Designing a minibinder against a GGDEF domain-containing protein

A tyrosine stands on one of the target's helices, next to a phenylalanine, offering a binder both a ring to lean against and a hydroxyl for hydrogen bonding. The target is a GGDEF domain-containing protein from Campylobacterota, possibly just one domain of it, and the binder is an 80-residue helical miniprotein.

The target sequence: MAREGLHFNEKQIKIASKMIDKLETTLDILYYFLEHKKDQTFVIVLISAKDIDLCDLLKKEKRDTDMLFKINKEDDLYAVICQKTKVEGGYRFAERLLRKILLSNGHSVYSVALEIRTTKYSIKEAVLRLIDTYFQAKSENKEGEIVFRSLY

The starting binder: SFFFLLSMSVEELEELLEILEEILEILLKIRMKIYDYYLTNGDEDDPEFKRKIRKVKKAVKKVLKIYDEVYEVKKEKEKQ

This is the structural model for those sequences.
């Protein structure tokens, strides 16, 4: 279902590979928790912005339980995994990030978030869906919008 | 070690699974601290960073393998 109509160019494939490599170990654990424990829904936020030290801002704004990953230098692209977080909490976090980026004179902000409630989709499928959503948002010029999806 | 698990009760196996879950939580915290340190003070291309992340990855794989073994023994005993 989710893989139908997905078309990735060479750059997007390289970003997906890097993201899988960096996130896989953490996601293996979180998927296991999701399968075996209650209330383990989590969110992955993928975000980029220009003219701001985005890494520094993300370090300051994330919770101690959130995990920050630098995905790609060229696009200044970061991923934040928000443990035990549902759609409402994930949206509030992304909204706070957007406000702080704009207050710091950042621009060209693209943020997408994926809520993962199930292990029905593989880690690879989840990452590919997140990346597809991010690049689709960029192609549609959804600057300053939070694009939120859920896998259930 | 597999044969050792066969001698354990379902309740003992559940306690072991809880301990393994706690170990996985600790490994996640260690991984987060390593990433936070190198994002603040270093470079993700640093060989020391890569070495530390590989060690955590290996530890996670070992713990998940043990967890799967314990879980499968527990499920088999529950069928009896």
């Amino acid at each position: 279902m989710a893989r139908e109509g997905l078309h990735f160019n060479e750059k997007q494939i390289k970003i997906a590979s890097k993201m899988i490599d960096k996130l896989e170990t953490t996601l293996d654990i979180l998927y296991y928790f999701l399968e075996h424990k209650k209330d383990q829904t989590f969110v992955i936020v993928l975000i980029s912005a220009k003219d701001i030290d985005l890494c520094d801002l993300l370090k300051k704004e994330k919770r101690d339980t959130d995990m920050l990953f630098k995905i790609n230098k060229e696009d200044d692209l970061y991923a934040v995994i928000c443990q035990k977080t549902k759609v409402e909490g994930g949206y509030r976090f992304a909204e706070r990030l957007l406000r702080k980026i704009l207050l710091s004179n950042g621009h060209s902000v693209y943020s997408v978030a994926l809520e993962i409630r199930t292990t029905k989709y593989s880690i690879k499928e989840a990452v590919l869906r997140l990346i597809d959503t991010y690049f689709q948002a960029k192609s549609e010029n959804k600057e300053g919008e939070i694009v939120f999806r859920s896998l259930y | 070690s597999f044969f050792f698990l066969l001698s354990m009760s379902v309740e003992e196996l559940e306690e072991l699974l809880e301990i393994l879950e706690e170990i996985l939580e600790i490994l996640l915290k260690i991984r987060m601290k390593i990433y936070d340190y190198y994002l603040t003070n270093g470079d993700e291309d640093d060989p020391e960073f890569k070495r530390k992340i590989r060690k955590v990855k290996k530890a996670v794989k070992k713990v998940l393998k043990i967890y799967d073994e314990v879980y499968e023994v527990k499920k088999e005993k529950e069928k009896q």

Every structure here is computed, and every effect comes from a model's rating of the predicted interface, so nothing is measured. The binder's second and third helices meet the target's helix bearing Tyr32 and Phe33, and the second also reaches a strand bearing Met67 and Phe69. Each step makes substitutions in the best design so far and is compared with it.

We begin with F3E and R31N, and the design ranks far higher. On the binder's second helix, Asn31 keeps arginine's hydrogen bond to the target's Thr26 but gives up its contacts with Thr25 and the Lys22 backbone. Position 3, on the first helix, has no steady target contact. A compact polar group may suit Thr26, though the credit cannot be divided. Both substitutions are kept.

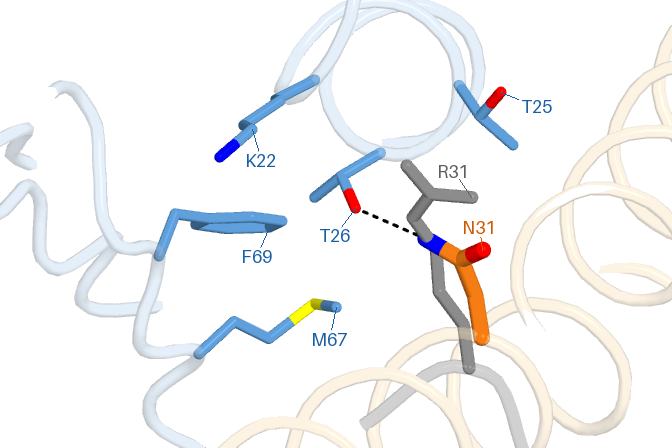
R31N near the target's Lys22, Thr25 and Thr26, with the old side chain gray, the new one orange and target residues blue. Each close-up shows one of several predicted models, with close polar atoms joined by dashes; the text counts only contacts that most of the models share.

Next, E21A, L24N and M32F are expected to hurt badly. The binder's position 24 loses the target's Ile29, plausibly because an amide is a poor partner for hydrocarbon. Phe32 still meets the target's Met67, and position 21 was only grazing the surface.

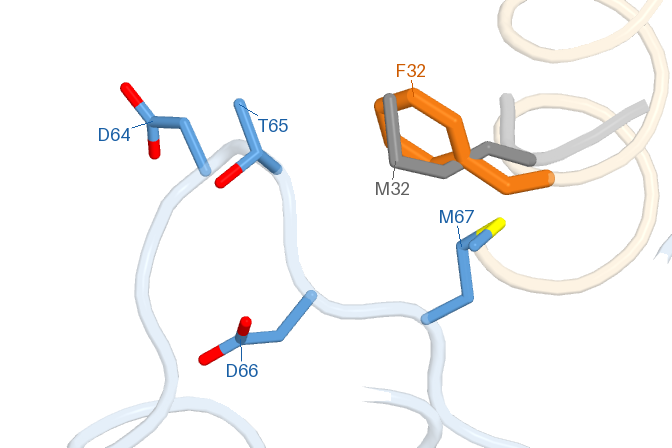
M32F beside the target's Thr65 and Met67.

With L24F, M32V and Y71K, the design ranks far lower. The binder's Phe24 adds the target's Tyr32 to its neighbors, while Val32 and Lys71 keep the old partners, the target's Met67 and His36. The contacts do not explain the drop.

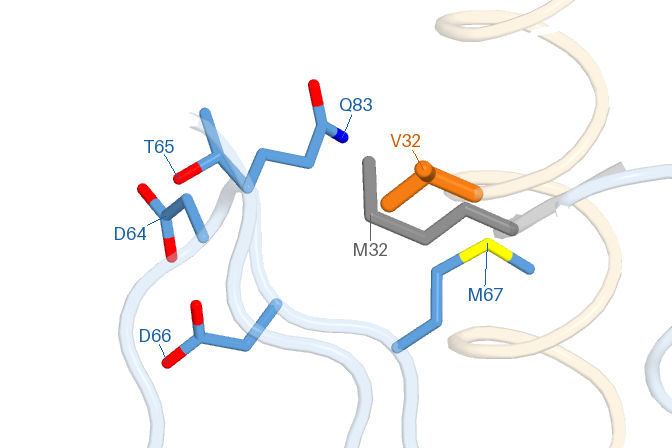
M32V beside the target's Thr65 and Met67.

L28H with Y71F leaves the ranking about level. The binder's Leu28 lay against the target's Thr26, Ile29 and Met67; histidine keeps Ile29, reaches Phe33 and hydrogen-bonds to Gln83. Meanwhile the binder's Phe71 lets go of the target's His36. A gain and a loss may cancel, and neither substitution is kept.

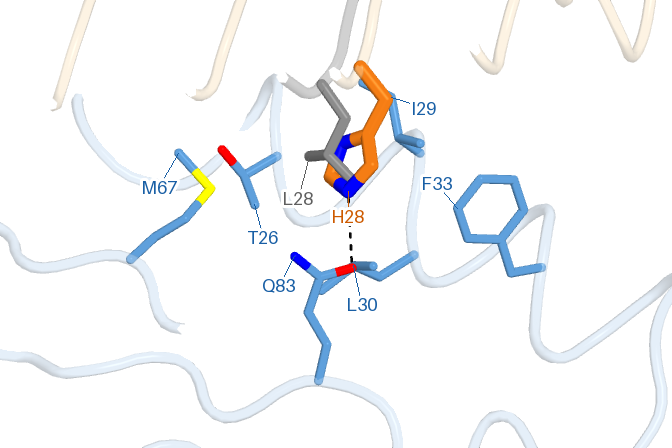
L28H among the target's Ile29, Phe33 and Gln83.

N31A and D68H are predicted to impair binding severely. Alanine cannot make the binder's hydrogen bond to the target's Thr26, and His68, on the third helix, loses aspartate's bond to the target's Tyr32. Either loss could matter.

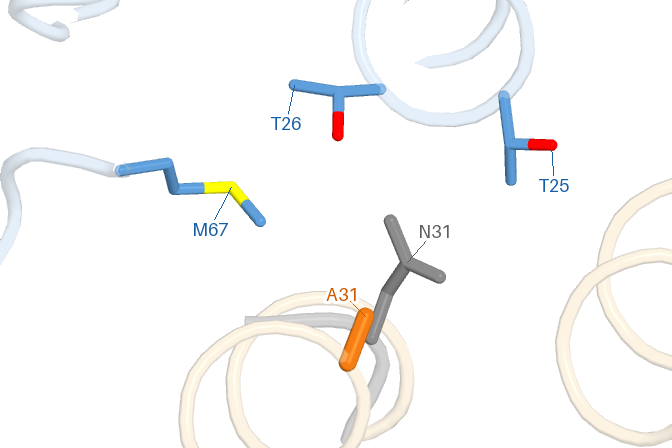
N31A near the target's Thr25 and Thr26.

The pair T40D and E44W ranks lower. The binder's Asp40 turns a hydrogen bond with the target's Lys59 into a salt bridge. In the binder's loop, Trp44 trades a salt bridge with the target's Lys22 for contact with Lys22 and Lys70, perhaps a poor exchange among positive charges.

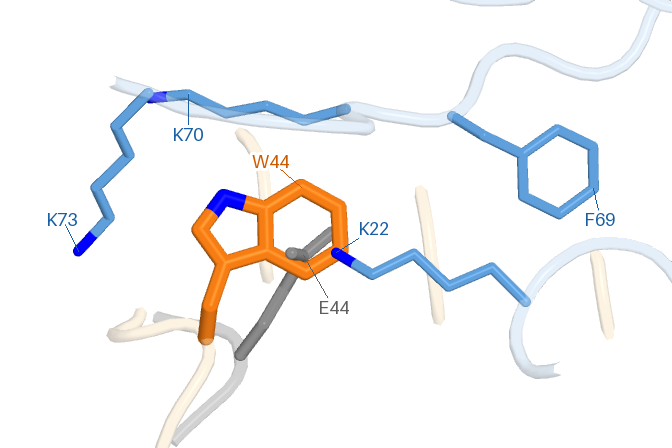
E44W near the target's Lys22 and Lys70.

A large loss is predicted for E25I, L39Y and E44A. The binder's Tyr39 gains a hydrogen bond to the backbone of the target's Lys70, but the removed glutamates take with them salt bridges to the target's Lys37 and Lys22. Those lysines seem to favor acidic partners.

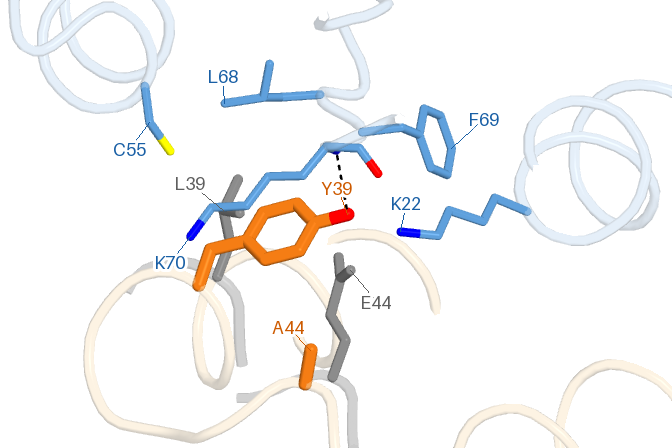
L39Y and E44A near the target's Lys22, Leu68, Phe69 and Lys70.

L24I, L28H, D43E and Y67F together are expected to help. The binder's His28 again lies against the target's Ile29 and Phe33 and bonds to Gln83, this time with the binder's Tyr71 intact. Ile24 shifts from the target's Ile29 and Phe33 to Tyr32, Phe67 keeps the target's Tyr32 and His36, and Glu43 makes no steady contact here. Histidine's mix of ring and polar atoms may suit its spot, but no substitution is isolated. All four carry forward.

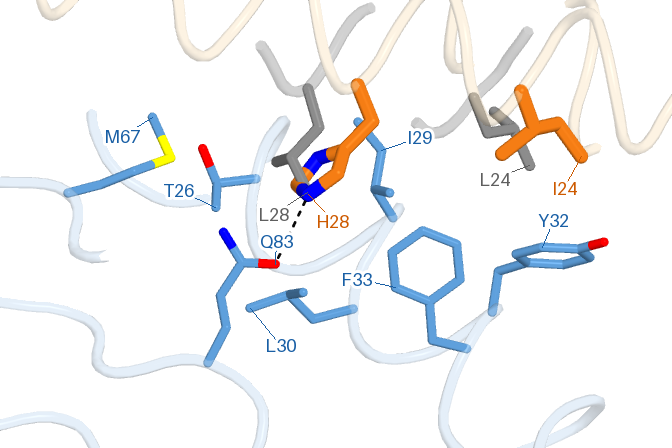
L28H and L24I near the target's Ile29, Tyr32, Phe33 and Gln83.

With E21D, Y35V and I53A, the design ranks higher. Where glutamate only brushed the target's Tyr32, the binder's shorter Asp21 hydrogen-bonds to it and forms a salt bridge with the target's Lys37. Val35 gives up a bond to the target's Lys22 backbone but still covers Met67 and Phe69, while position 53 stays off the interface. The new polar contacts are a plausible cause, and this becomes the best design so far.

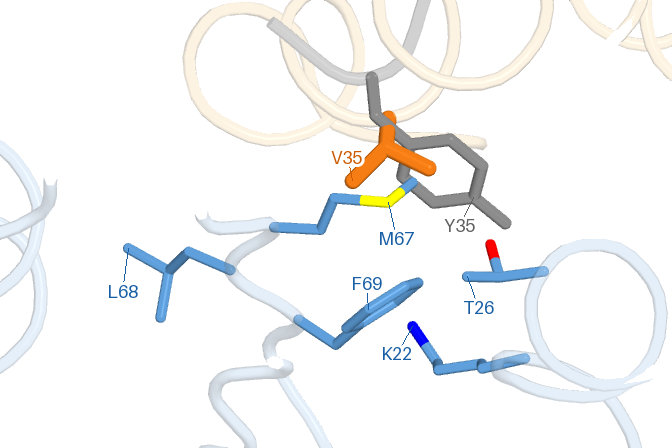
Y35V near the target's Lys22, Met67 and Phe69.

D36I, V60E and F67L rank far lower, and the model cannot place the binder reliably. We can only reason from the old contacts: isoleucine cannot replace Asp36's salt bridge to the target's Lys62, and glutamate brings charge to where Val60 met the target's Thr25 and Ile29. Leucine also removes the ring beside the target's Tyr32 and His36.

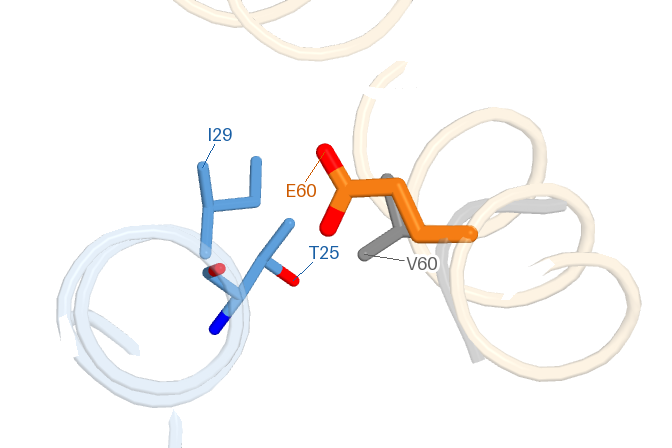
V60E near the target's Thr25 and Ile29, with the variant laid onto the earlier design's pose.

E25K, L27P, M32Y and L64F are expected to hurt greatly, again leaving the binding geometry uncertain. The binder's Lys25 reverses a charge that paired with the target's Lys37, and proline tends to disrupt helices. Larger rings also replace the binder's Met32 and Leu64, which sat by the target's Met67 and Tyr32 respectively. Any of these could contribute.

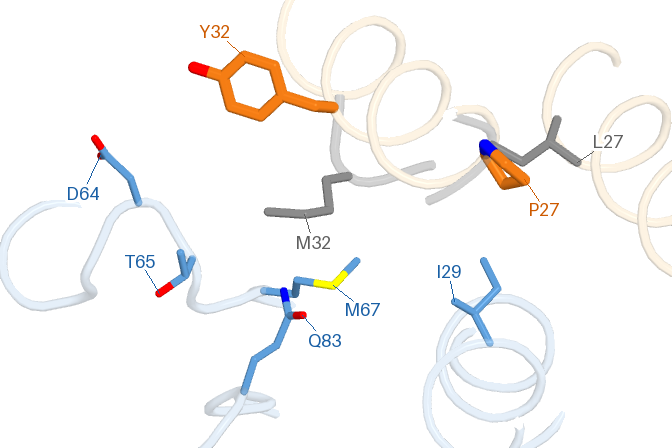
M32Y and L27P near the target's Ile29, Thr65 and Met67, overlaid on the earlier design's pose.

M32I, L39I and D46N make little predicted difference and are set aside. The binder's Ile32 keeps the target's Met67 while losing Thr65. Ile39 loses a backbone hydrogen bond to the target's Lys59 but adds Phe69, and loop position 46 has no steady partner. These similar-sized hydrophobic replacements appear tolerated.

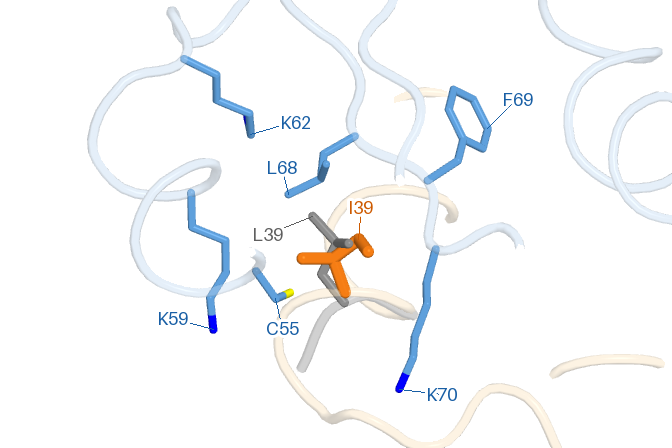
L39I among the target's Lys59, Leu68 and Phe69.

The ranking also holds steady with L39A and E72D, which are not kept. The binder's Ala39 retains the target's Leu68 but loses Lys59, and position 72 is off the interface. A large side chain at 39 seems dispensable.

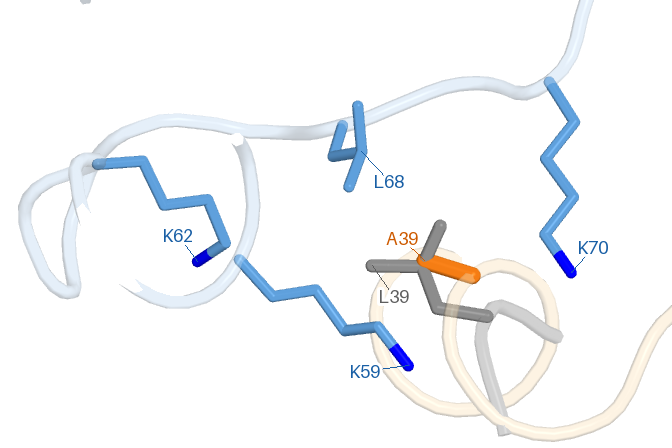
L39A near the target's Lys59 and Leu68.

L5I, H28L, V35Y and F67Y are predicted to impair binding. The binder's Leu28 keeps the target's Ile29 and Phe33 but cannot hydrogen-bond to Gln83. Tyr35 regains the target's Lys22 backbone, Tyr67 keeps the same neighbors, and position 5 has none. This fits a role for histidine, although three earlier substitutions are undone at once.

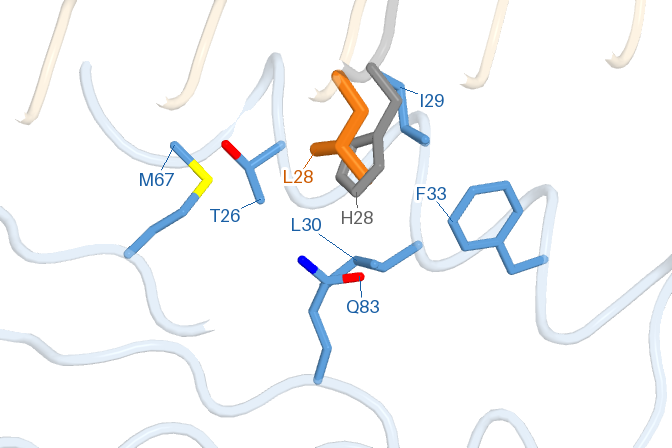
H28L among the target's Ile29, Phe33 and Gln83.

The set M32V, V35A, D36E and F67Q ranks far lower. The binder's Val32 loses the target's Thr65, Ala35 loses the target's Met67, and Glu36, despite keeping its charge, no longer pairs with the target's Lys62. Gln67 hydrogen-bonds to the target's His36. Thinner hydrophobic cover and the lost salt bridge may outweigh that bond.

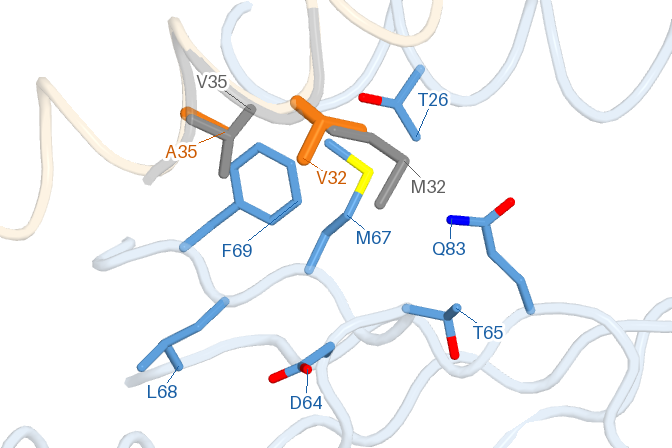
V35A and M32V near the target's Thr65, Met67 and Phe69.

E43W, K57Y and L64W are expected to do substantial harm. The binder's Glu43, which by now pairs with the target's Lys22, loses that salt bridge, and Tyr57 abandons the target's Glu24 for Thr25 and Asp28. Trp64 moves from the target's Asp28 toward His36, while the binder's Lys61 loses its bridges to Glu24 and Asp28. The rings apparently cannot replace these charge pairs.

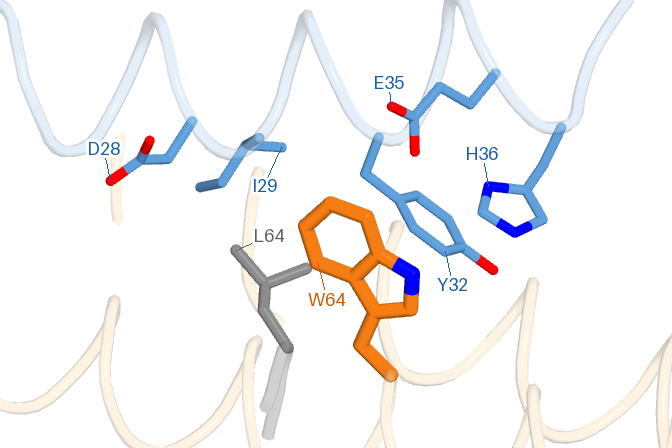
L64W near the target's Asp28, Tyr32 and His36.

L6R with L64I ranks about the same and is not adopted. The binder's Ile64 meets the target's Asp28 and Tyr32 just as leucine did, and position 6 stays away from the target. Either branched side chain seems to fit at 64.

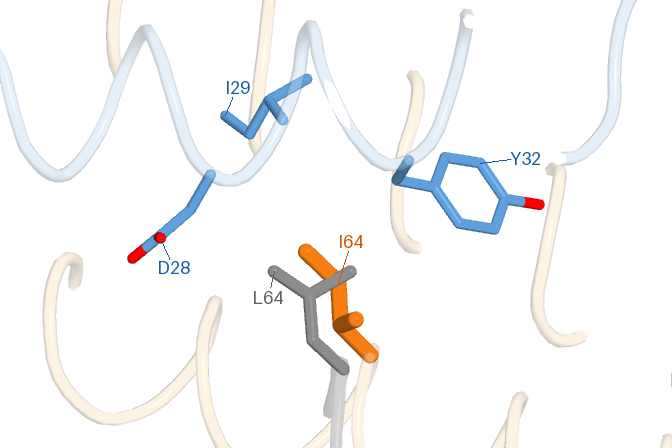
L64I beside the target's Asp28 and Tyr32.

I24S, F67L and Y71L are expected to hurt. The binder's Ser24 only skims the target's Tyr32, Leu67 loses the target's His36, and Leu71 scarcely reaches it. Smaller side chains probably leave this aromatic stretch less well covered.

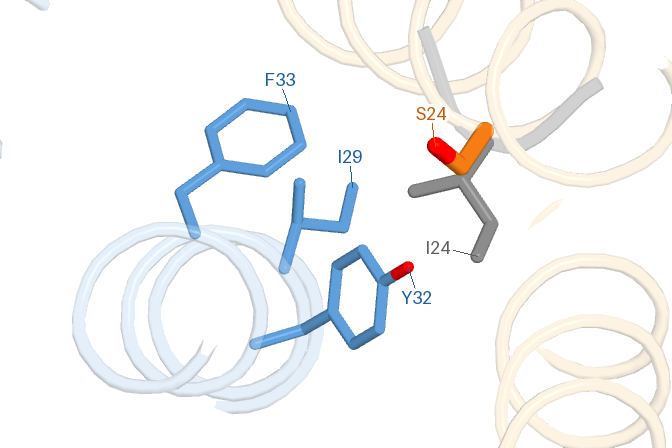
I24S near the target's Tyr32 and Phe33.

The best design overall is the one from the ninth step, which ranks far above the start and has a confidently predicted interface. It carries F3E, E21D, L24I, L28H, R31N, Y35V, D43E, I53A and Y67F.

Its sequence: SFEFLLSMSVEELEELLEILDEIIEILHKINMKIVDYYLTNGEEDDPEFKRKARKVKKAVKKVLKIFDEVYEVKKEKEKQ

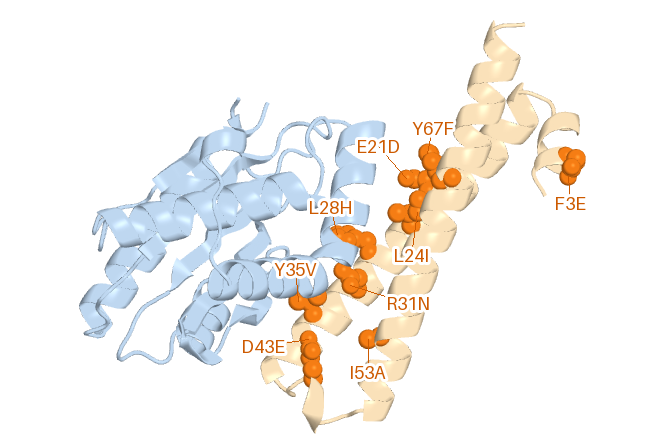
The final complex, with the target pale blue, the binder pale orange and side chains that differ from the start as orange spheres.

So what does this target want? Since substitutions always come in groups, these preferences are inferences. The predictions favor hydrophobic cover along the target's helix from Ile29 through Tyr32 to His36, supplied by the binder's Ile24, Val60, leucine or isoleucine at 64, and rings at 67 and 71. Over the target's Met67 and Phe69 they favor methionine or isoleucine at binder position 32 and valine at 35, with more freedom at 39. The binder's His28 and Asn31 offer hydrogen bonds to the target's Gln83 and Thr26.

Around that core, the predictions favor complementary charge: the binder's Asp21 and Glu25 for the target's Lys37, Asp36 for Lys62, an acidic loop for Lys22, and the binder's Lys57 and Lys61 for the target's Glu24 and Asp28. They argue against removing or reversing those charges, large rings at binder positions 32 and 64, valine at 32, small polar residues at 24, charge at 60 and proline within the second helix.